Researcher: The target is a phage protein from Vagococcus, possibly a single domain of it: MNKTVEKISDTQMMRCVLPVILKEKFPKGATFEELWDELFKDKKLAKVMINSKKEKRLGLLQGLSNRIKDGKEENLMIIKKEDGKNYFMYFDDSLEKQIKLTENYLSSVKNINFDKDTKFEKVKEDLLKEQKTLIKKLEEVNQKLQLSDVDKKSD

The starting nanobody is: QVQLVESGGGLVQAGGSLRLSCAASGAIDILDLMTWFRQAPGKEREFVAAVLWDGPTATYLPSVKGRFTISRDNAKNTVYLQMSSLKPEDTAVYYCGGLALSERPGGEAYIYWGQGTQVTVSS

Modelled complex:
């Protein structure tokens, strides 16, 4: 009847906690293992993060991860980096988020190797042409926003 | 055993400012993180901002970054949401929330809500 307190799901809890940890400790993003280890340092969170058999609750971030992949969390992103791992990232600026997505896409295209990794030279040429267009658009956006590439991310 | 009471809402013209307050009382030592959510008619509650009870780090919804600031005054056990450059789309009931984590293994976590305070931004 009086609903001033409610049990919080794992997903709801992580929606509140994860952005703070990412902003404070992992401004360049964190893997699941890195997040787990950092969260586990907090005495209260550590107790919630294990089950009654003292085993790790490995599904703790599953609900939030699904919401991020569905685009339901404006301030969070998951990016797969060159090491093949998924990184959780926090953004409180929509434009910074779009810039980071574009940069990550361009990096993945630049790593295509004609001699080893592609059988279709025409398709690769078309992708490289598209890449040049996207780089030009990104530079125009950065210039209008007067963004410094690397130095502003430290704030 | 925790009570959260919001105040400071009201009617304001677009571009205006308001400061919301959330006064905490009772067994407040159990609170780990304070948050603001908002709910417009016919919509689900939306995260707005959060701050750790004992730390300086604050997080925000991207659409309010630079316009809203969450802060706390531990001497008064009060959390604030300073809102500026208000837009009609900020119209909603704003809810203060307090996250309390269990201290026993495998225990559950809870969130305490205030009653809400209405913010209406006219165009």
């Amino acid at each position: 009847m009086n609903k001033t307190v409610e049990k919080i799901s794992d997903t709801q809890m992580m929606r509140c906690v994860l952005p703070v940890i990412l902003k404070e400790k992992f401004p360049k993003g964190a893997t699941f293992e890195e997040l787990w280890d950092e969260l586990f340092k907090d005495k209260k969170l550590a107790k919630v993060m294990i089950n009654s058999k003292k085993e790790k609750r490995l599904g703790l971030l599953q609900g939030l991860s699904n919401r991020i992949k569905d685009g339901k969390e404006e301030n969070l992103m998951i990016i797969k980096k060159e090491d093949g791992k998924n990184y959780f990232m926090y953004f409180d600026d929509s434009l910074e988020k779009q810039i980071k997505l574009t940069e990550n896409y361009l990096s993945s295209v630049k790593n295509i190797n004609f001699d080893k990794d592609t059988k279709f030279e025409k398709v690769k040429e078309d992708l490289l042409k598209e890449q040049k267009t996207l780089i030009k658009k990104l530079e125009e956006v950065n210039q209008k926003l007067q963004l410094s590439d690397v130095d502003k991310k430290s704030d | 055993q925790v009570q959260l009471v919001e105040s400071g809402g009201g009617l304001v013209q677009a571009g205006g400012s308001l400061r919301l307050s959330c006064a905490a009382s009772g067994a407040i030592d159990i609170l780990d993180l304070m948050t603001w959510f908002r709910q417009a008619p016919g919509k689900e509650r939306e995260f707005v901002a959060a701050v750790l009870w004992d730390g300086p780090t604050a997080t925000y919804l991207p659409s309010v970054k630079g316009r809203f600031t969450i802060s706390r005054d531990n001497a008064k056990n009060t959390v604030y949401l300073q809102m500026s450059s208000l837009k009609p789309e900020d119209t909603a009931v704003y809810y203060c929330g307090g996250l309390a984590l269990s201290e026993r293994p495998g225990g559950e976590a809870y969130i305490y809500w205030g009653q809400g305070t209405q913010v209406t931004v006219s165009s």

How does it sit?

Modeller: Every structure and change in binding here is a prediction rather than a measurement. With each chain numbered sequentially, the binder's CDR3 and adjoining Trp113 pair backbones with target residues Thr4, Glu6 and Ile8. CDR1 and CDR3 meet the target around Met13, Cys16 and Lys44, CDR2 covers its Val20 and Lys23, and the framework reaches its Tyr90 and Asp92.

Researcher: Does changing aspartate 32 to tyrosine give the target a stronger partner?

Modeller: Yes, a stronger one is predicted, and it becomes the incumbent. This CDR1 aspartate forms a salt bridge with target Lys44. Tyrosine gives that up but lies against the target's Val17, Asp42, Lys44 and Leu45, hydrogen bonding to Asp42. The backbone of binder Leu31 also gains a bond to that lysine. The ring probably suits this partly hydrophobic patch better than a short acid.

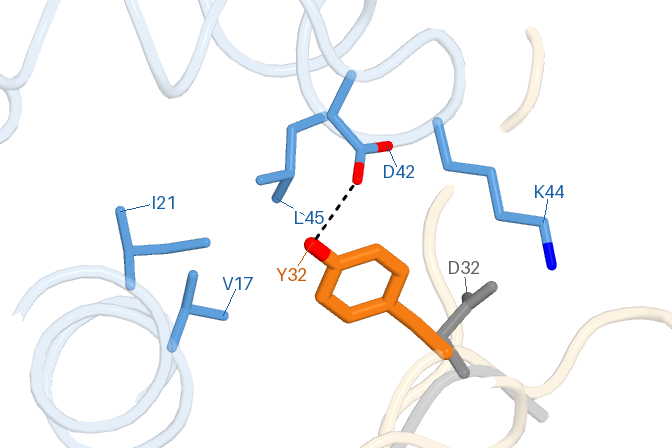
Aspartate 32 (gray) to tyrosine (orange), with target Val17, Ile21, Asp42, Lys44 and Leu45 in blue. In every panel, a dashed line is a polar contact in that particular model; the discussion ignores those that don't recur across predictions.

Researcher: Could glutamate 108 to tryptophan boost binding?

Modeller: No, predicted binding stays level. Both side chains rest against target Lys7 from CDR3, but only glutamate makes a salt bridge. Contact with the ring may offset the lost charge pair.

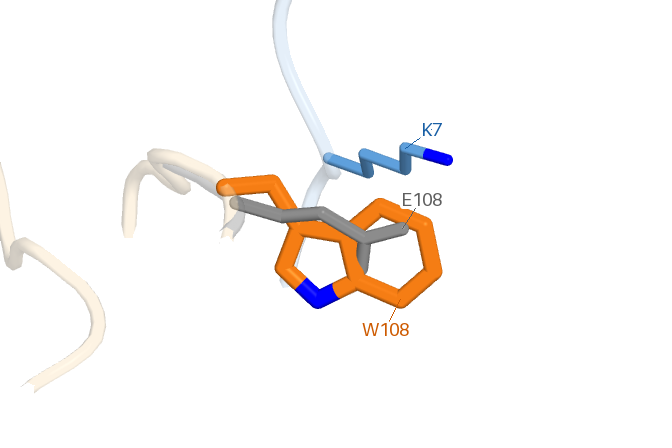
Glutamate 108 to tryptophan, beside target Lys7.

Researcher: Is the alanine 58 to serine variant worth pursuing?

Modeller: Not for binding, which is modelled as unchanged. This CDR2 residue hydrogen bonds to target Lys23 through its backbone, and the added hydroxyl finds no new partner.

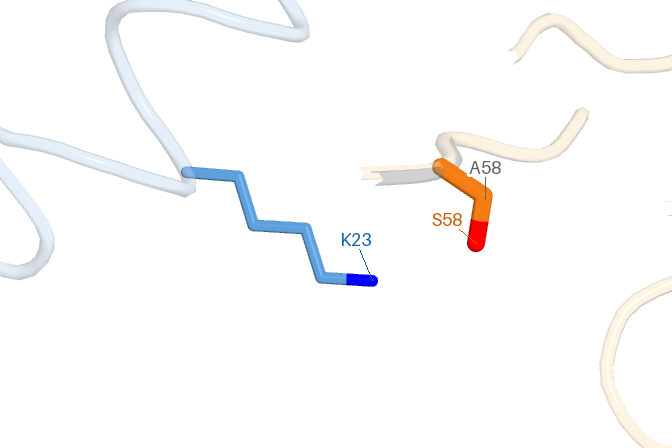
Alanine 58 to serine, beside target Lys23.

Researcher: Does tyrosine 112 to arginine make a stronger partner than the incumbent?

Modeller: No, an equivalent one is predicted. Either CDR3 residue lies against target Val5. Elsewhere, binder Arg45 gains a salt bridge with target Glu6, while binder Gly106 loses a backbone bond to target Lys47.

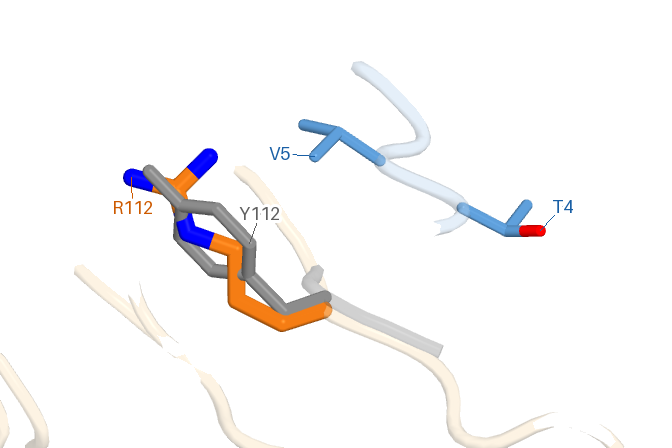
Tyrosine 112 to arginine, with target Thr4 and Val5.

Researcher: Could alanine 109 to proline tighten binding?

Modeller: No, it is expected to stay level. Proline restricts the CDR3 backbone, yet keeps alanine's backbone bond to target Ile8 and its contacts with target Ile8 and Met13.

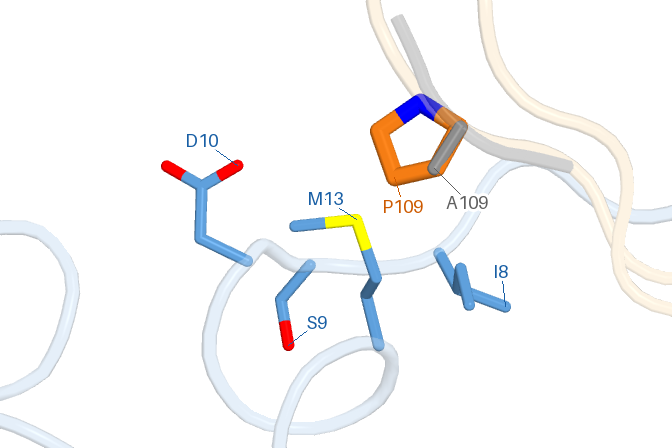
Alanine 109 to proline, with target Ile8, Ser9, Asp10 and Met13.

Researcher: Is leucine 99 to tyrosine worth pursuing?

Modeller: No, it is predicted to bind worse. This CDR3 leucine only grazes the target's Ile8, Met13, Cys16 and Val17, whereas tyrosine presses against all but the valine. However, binder Pro105 and Gly106 lose their hold on target Ile50, and binder Lys65 loses its salt bridge with target Asp92. The larger ring may push other parts of the interface out of position.

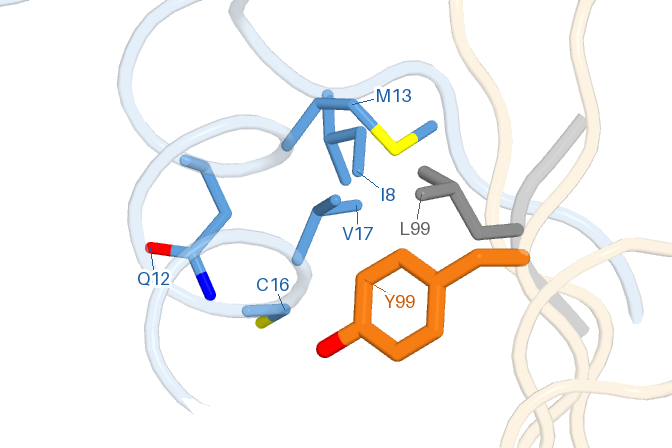
Leucine 99 to tyrosine, with target Ile8, Gln12, Met13, Cys16 and Val17.

Researcher: Does aspartate 29 to serine give the target a stronger partner?

Modeller: No, a comparable one, by prediction. Either CDR1 residue only brushes target Lys44, so the negative charge seems to contribute little.

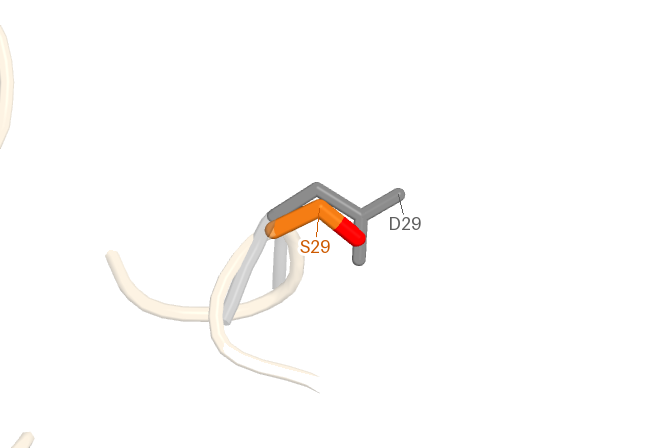
Aspartate 29 to serine, with no target residue near enough to draw.

Researcher: Could leucine 33 to proline boost binding?

Modeller: No, predicted binding falls sharply. Contact with target Cys16 survives, but binder Leu31 loses its backbone bond to target Lys44, and binder Pro105 leaves target Ile50. Proline lacks an amide hydrogen and limits backbone angles, so it may distort CDR1 right beside Tyr32.

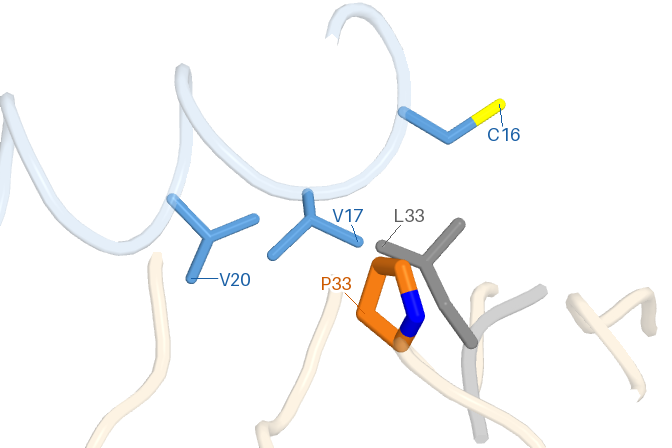
Leucine 33 to proline, with target Cys16, Val17 and Val20.

Researcher: Is proline 105 to valine worth taking further?

Modeller: Not for binding, which is computed to be about the same. Both small nonpolar residues touch target Ile50, so this part of CDR3 apparently does not need proline's rigidity.

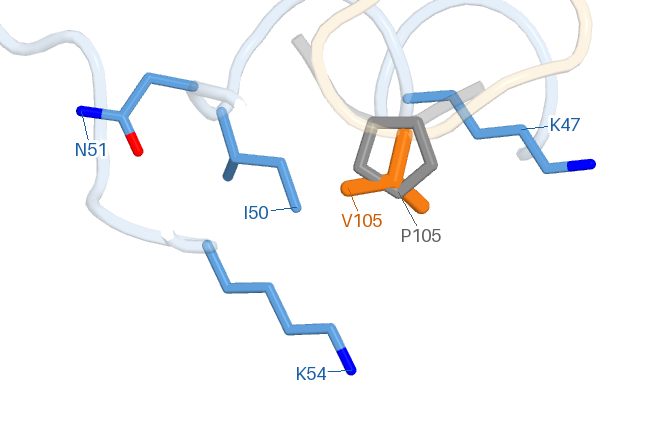
Proline 105 to valine, with target Lys47, Ile50, Asn51 and Lys54.

Researcher: Does leucine 101 to phenylalanine make a stronger partner?

Modeller: Yes, a stronger one is predicted, and Phe101 joins Tyr32 in the incumbent. The CDR3 ring keeps leucine's contacts with target Met13, Lys44 and Leu45 and extends to target Val48. Binder Pro105 gains contact with target Lys47, although Tyr32 loses its hydrogen bond to target Asp42. Fuller coverage of the hydrophobic patch probably outweighs that loss.

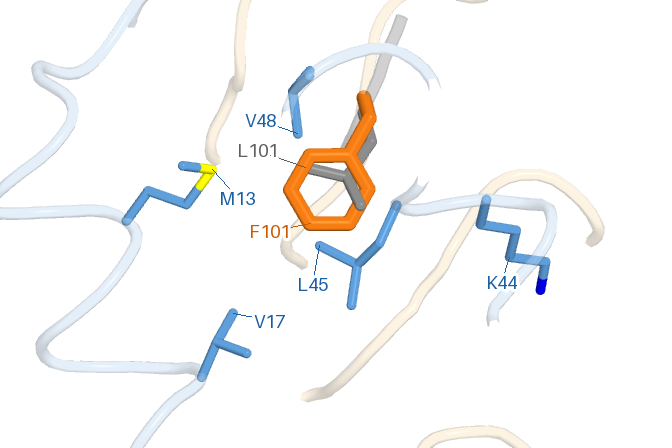
Leucine 101 to phenylalanine, with target Met13, Val17, Lys44, Leu45 and Val48.

Researcher: Could isoleucine 28 to threonine strengthen binding?

Modeller: No, modelled binding stays level. Neither residue makes lasting contact with the target from this CDR1 position, so the added polarity has little to act on.

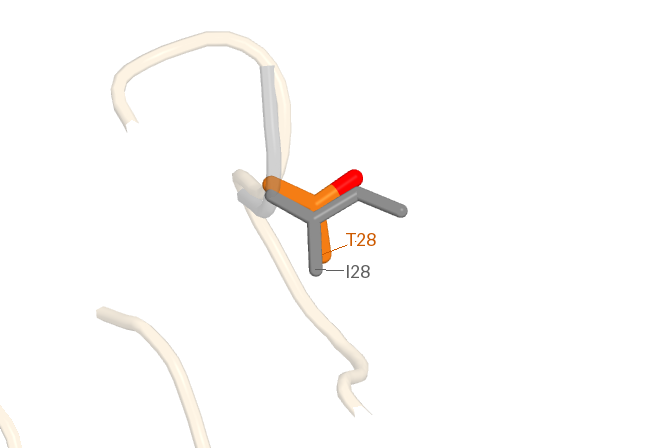
Isoleucine 28 to threonine, with no target residue near enough to draw.

Researcher: With Phe101 in place, is leucine 99 to tyrosine worth pursuing?

Modeller: No, it is predicted to bind far worse. Tyrosine again turns a light touch into close contact with target Ile8, Met13 and Cys16. This time binder Asp54 loses its salt bridge to target Lys44, binder Tyr60 its backbone bond to target Tyr90, and binder Pro105 its contact with target Lys47. Both backgrounds suggest that the ring fits only at a cost elsewhere.

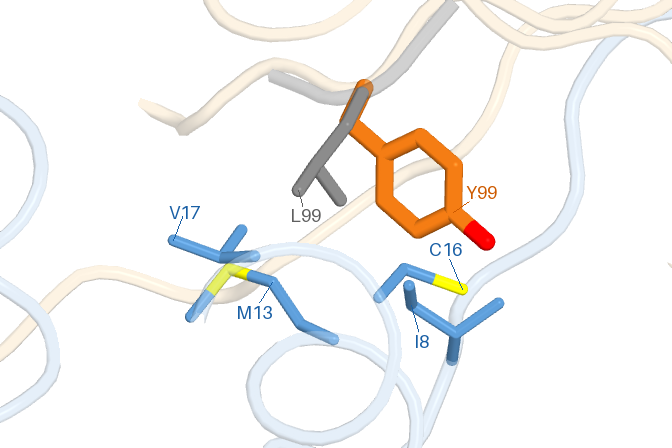
Leucine 99 to tyrosine, with target Ile8, Met13, Cys16 and Val17.

Researcher: Does leucine 31 to glutamate give the target a stronger partner?

Modeller: No, a weaker one is predicted. Despite its opposite charge, glutamate scarcely reaches target Lys44, and this position's backbone bond to that lysine disappears. Binder Asp54 and Lys65 also lose their salt bridges, and binder Tyr60 its backbone bond. Leucine may help hold CDR1 in shape.

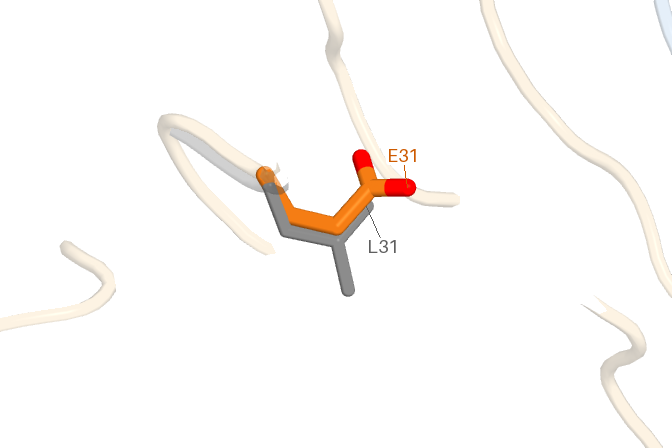
Leucine 31 to glutamate, with no target residue near enough to draw.

Researcher: Could threonine 57 to serine boost binding?

Modeller: No, it is expected to stay level. This CDR2 threonine touches target Val20, Lys23 and Glu24. Serine, lacking the methyl group, keeps only Glu24 but adds a hydrogen bond to it, which may compensate.

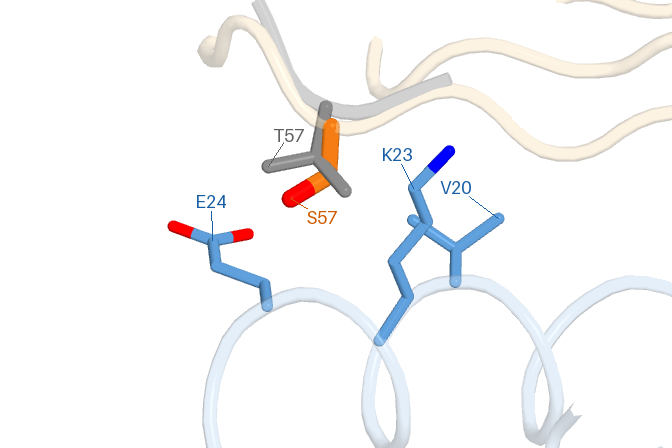
Threonine 57 to serine, with target Val20, Lys23 and Glu24.

Researcher: Is the alanine 50 to threonine variant worth pursuing?

Modeller: Not for binding, which is predicted to be unchanged. Threonine reaches target Val20 from CDR2, where alanine has no consistent contact. Meanwhile binder Tyr32 slips off target Leu45 and binder Asp54 loses its salt bridge, perhaps cancelling the gain.

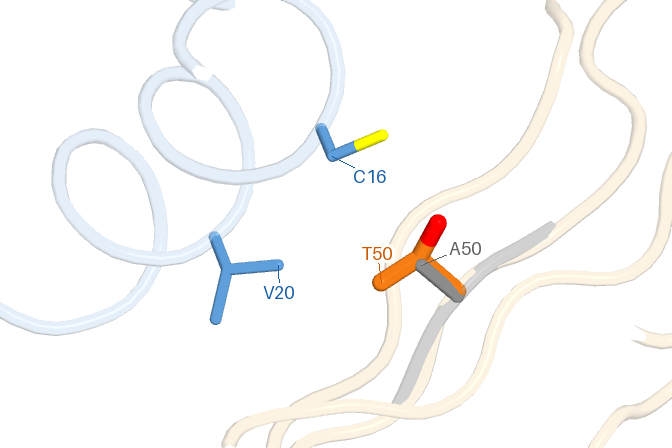
Alanine 50 to threonine, with target Cys16 and Val20.

Researcher: Does leucine 52 to glutamate make a stronger partner than the incumbent?

Modeller: No, an equivalent one is computed. Glutamate preserves this CDR2 position's contact with target Val20 but brings a negative charge near target Glu24. The contacts do not explain why that carries no clear penalty.

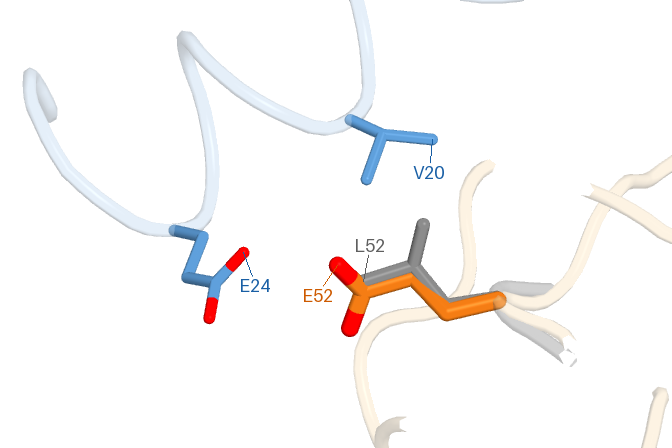
Leucine 52 to glutamate, with target Val20 and Glu24.

Researcher: Could leucine 52 to threonine improve binding?

Modeller: No, predicted binding stays level, even though binder Asp54 loses its salt bridge. Threonine also touches target Val20, suggesting that quite different side chains can supply this contact.

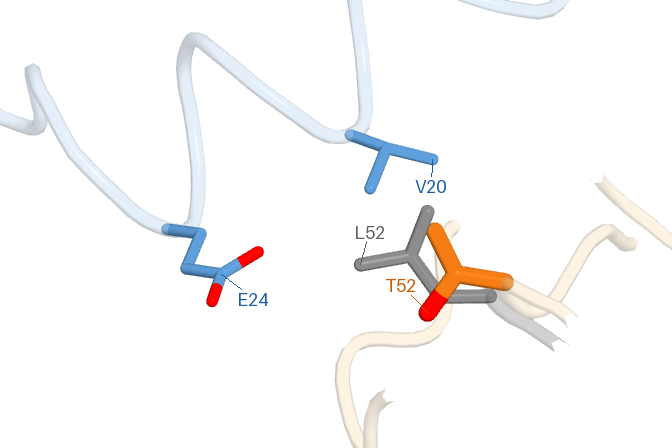
Leucine 52 to threonine, with target Val20 and Glu24.

Researcher: Is isoleucine 30 to arginine worth pursuing?

Modeller: Not for binding, which is modelled as about the same. Both CDR1 residues merely skim target Lys44. Some distant contacts lapse, including binder Tyr60's bond to target Tyr90, without evident cost.

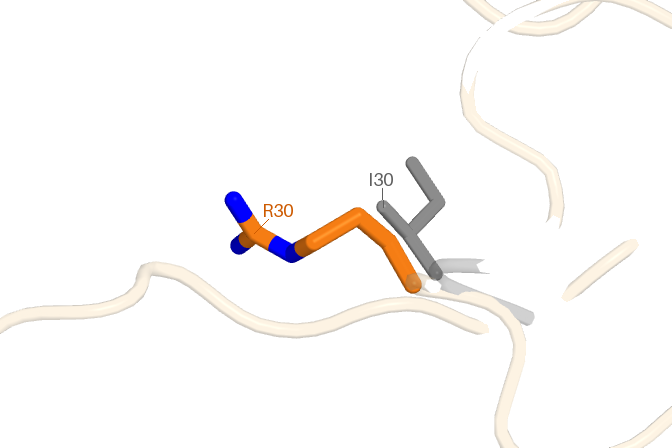
Isoleucine 30 to arginine, with no target residue near enough to draw.

Researcher: Which design comes out best overall?

Modeller: The one carrying just two replacements, aspartate 32 to tyrosine and leucine 101 to phenylalanine. It is predicted to bind far better than the start, with moderate confidence in the modelled interface. Its sequence is: QVQLVESGGGLVQAGGSLRLSCAASGAIDILYLMTWFRQAPGKEREFVAAVLWDGPTATYLPSVKGRFTISRDNAKNTVYLQMSSLKPEDTAVYYCGGLAFSERPGGEAYIYWGQGTQVTVSS

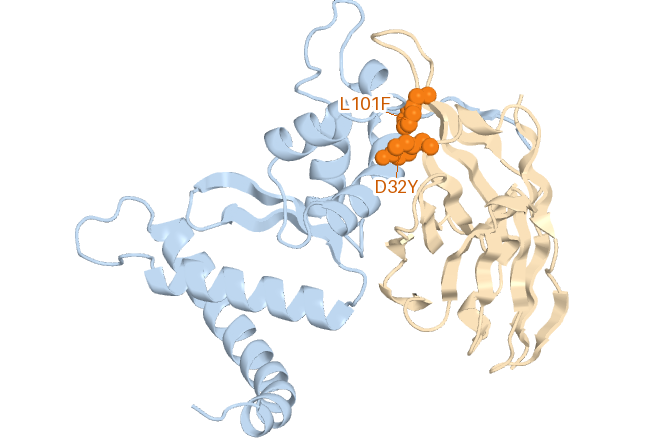
The final complex, with the target pale blue, the binder pale orange, and binder Tyr32 and Phe101 as orange spheres.

Researcher: What does this target want from a binder?

Modeller: The predictions favor aromatic side chains at binder positions 32 and 101, covering the target's Met13, Val17, Lys44, Leu45 and Val48. Around them, the best design keeps the backbone pairing of binder Ala109, Ile111 and Trp113, the CDR2 contacts with target Val20 and Lys23, and the framework contacts near target Asp92. Binder positions 28, 29, 30, 50, 52, 57, 58, 105, 108, 109 and 112 tolerate the replacements tried, without clear gain.

The predictions also favor keeping the binder's leucines at 31, 33 and 99. That means avoiding glutamate at 31 and proline at 33, which may disturb CDR1's backbone bond to target Lys44, and tyrosine at 99, where closer local contact comes with losses elsewhere in the interface.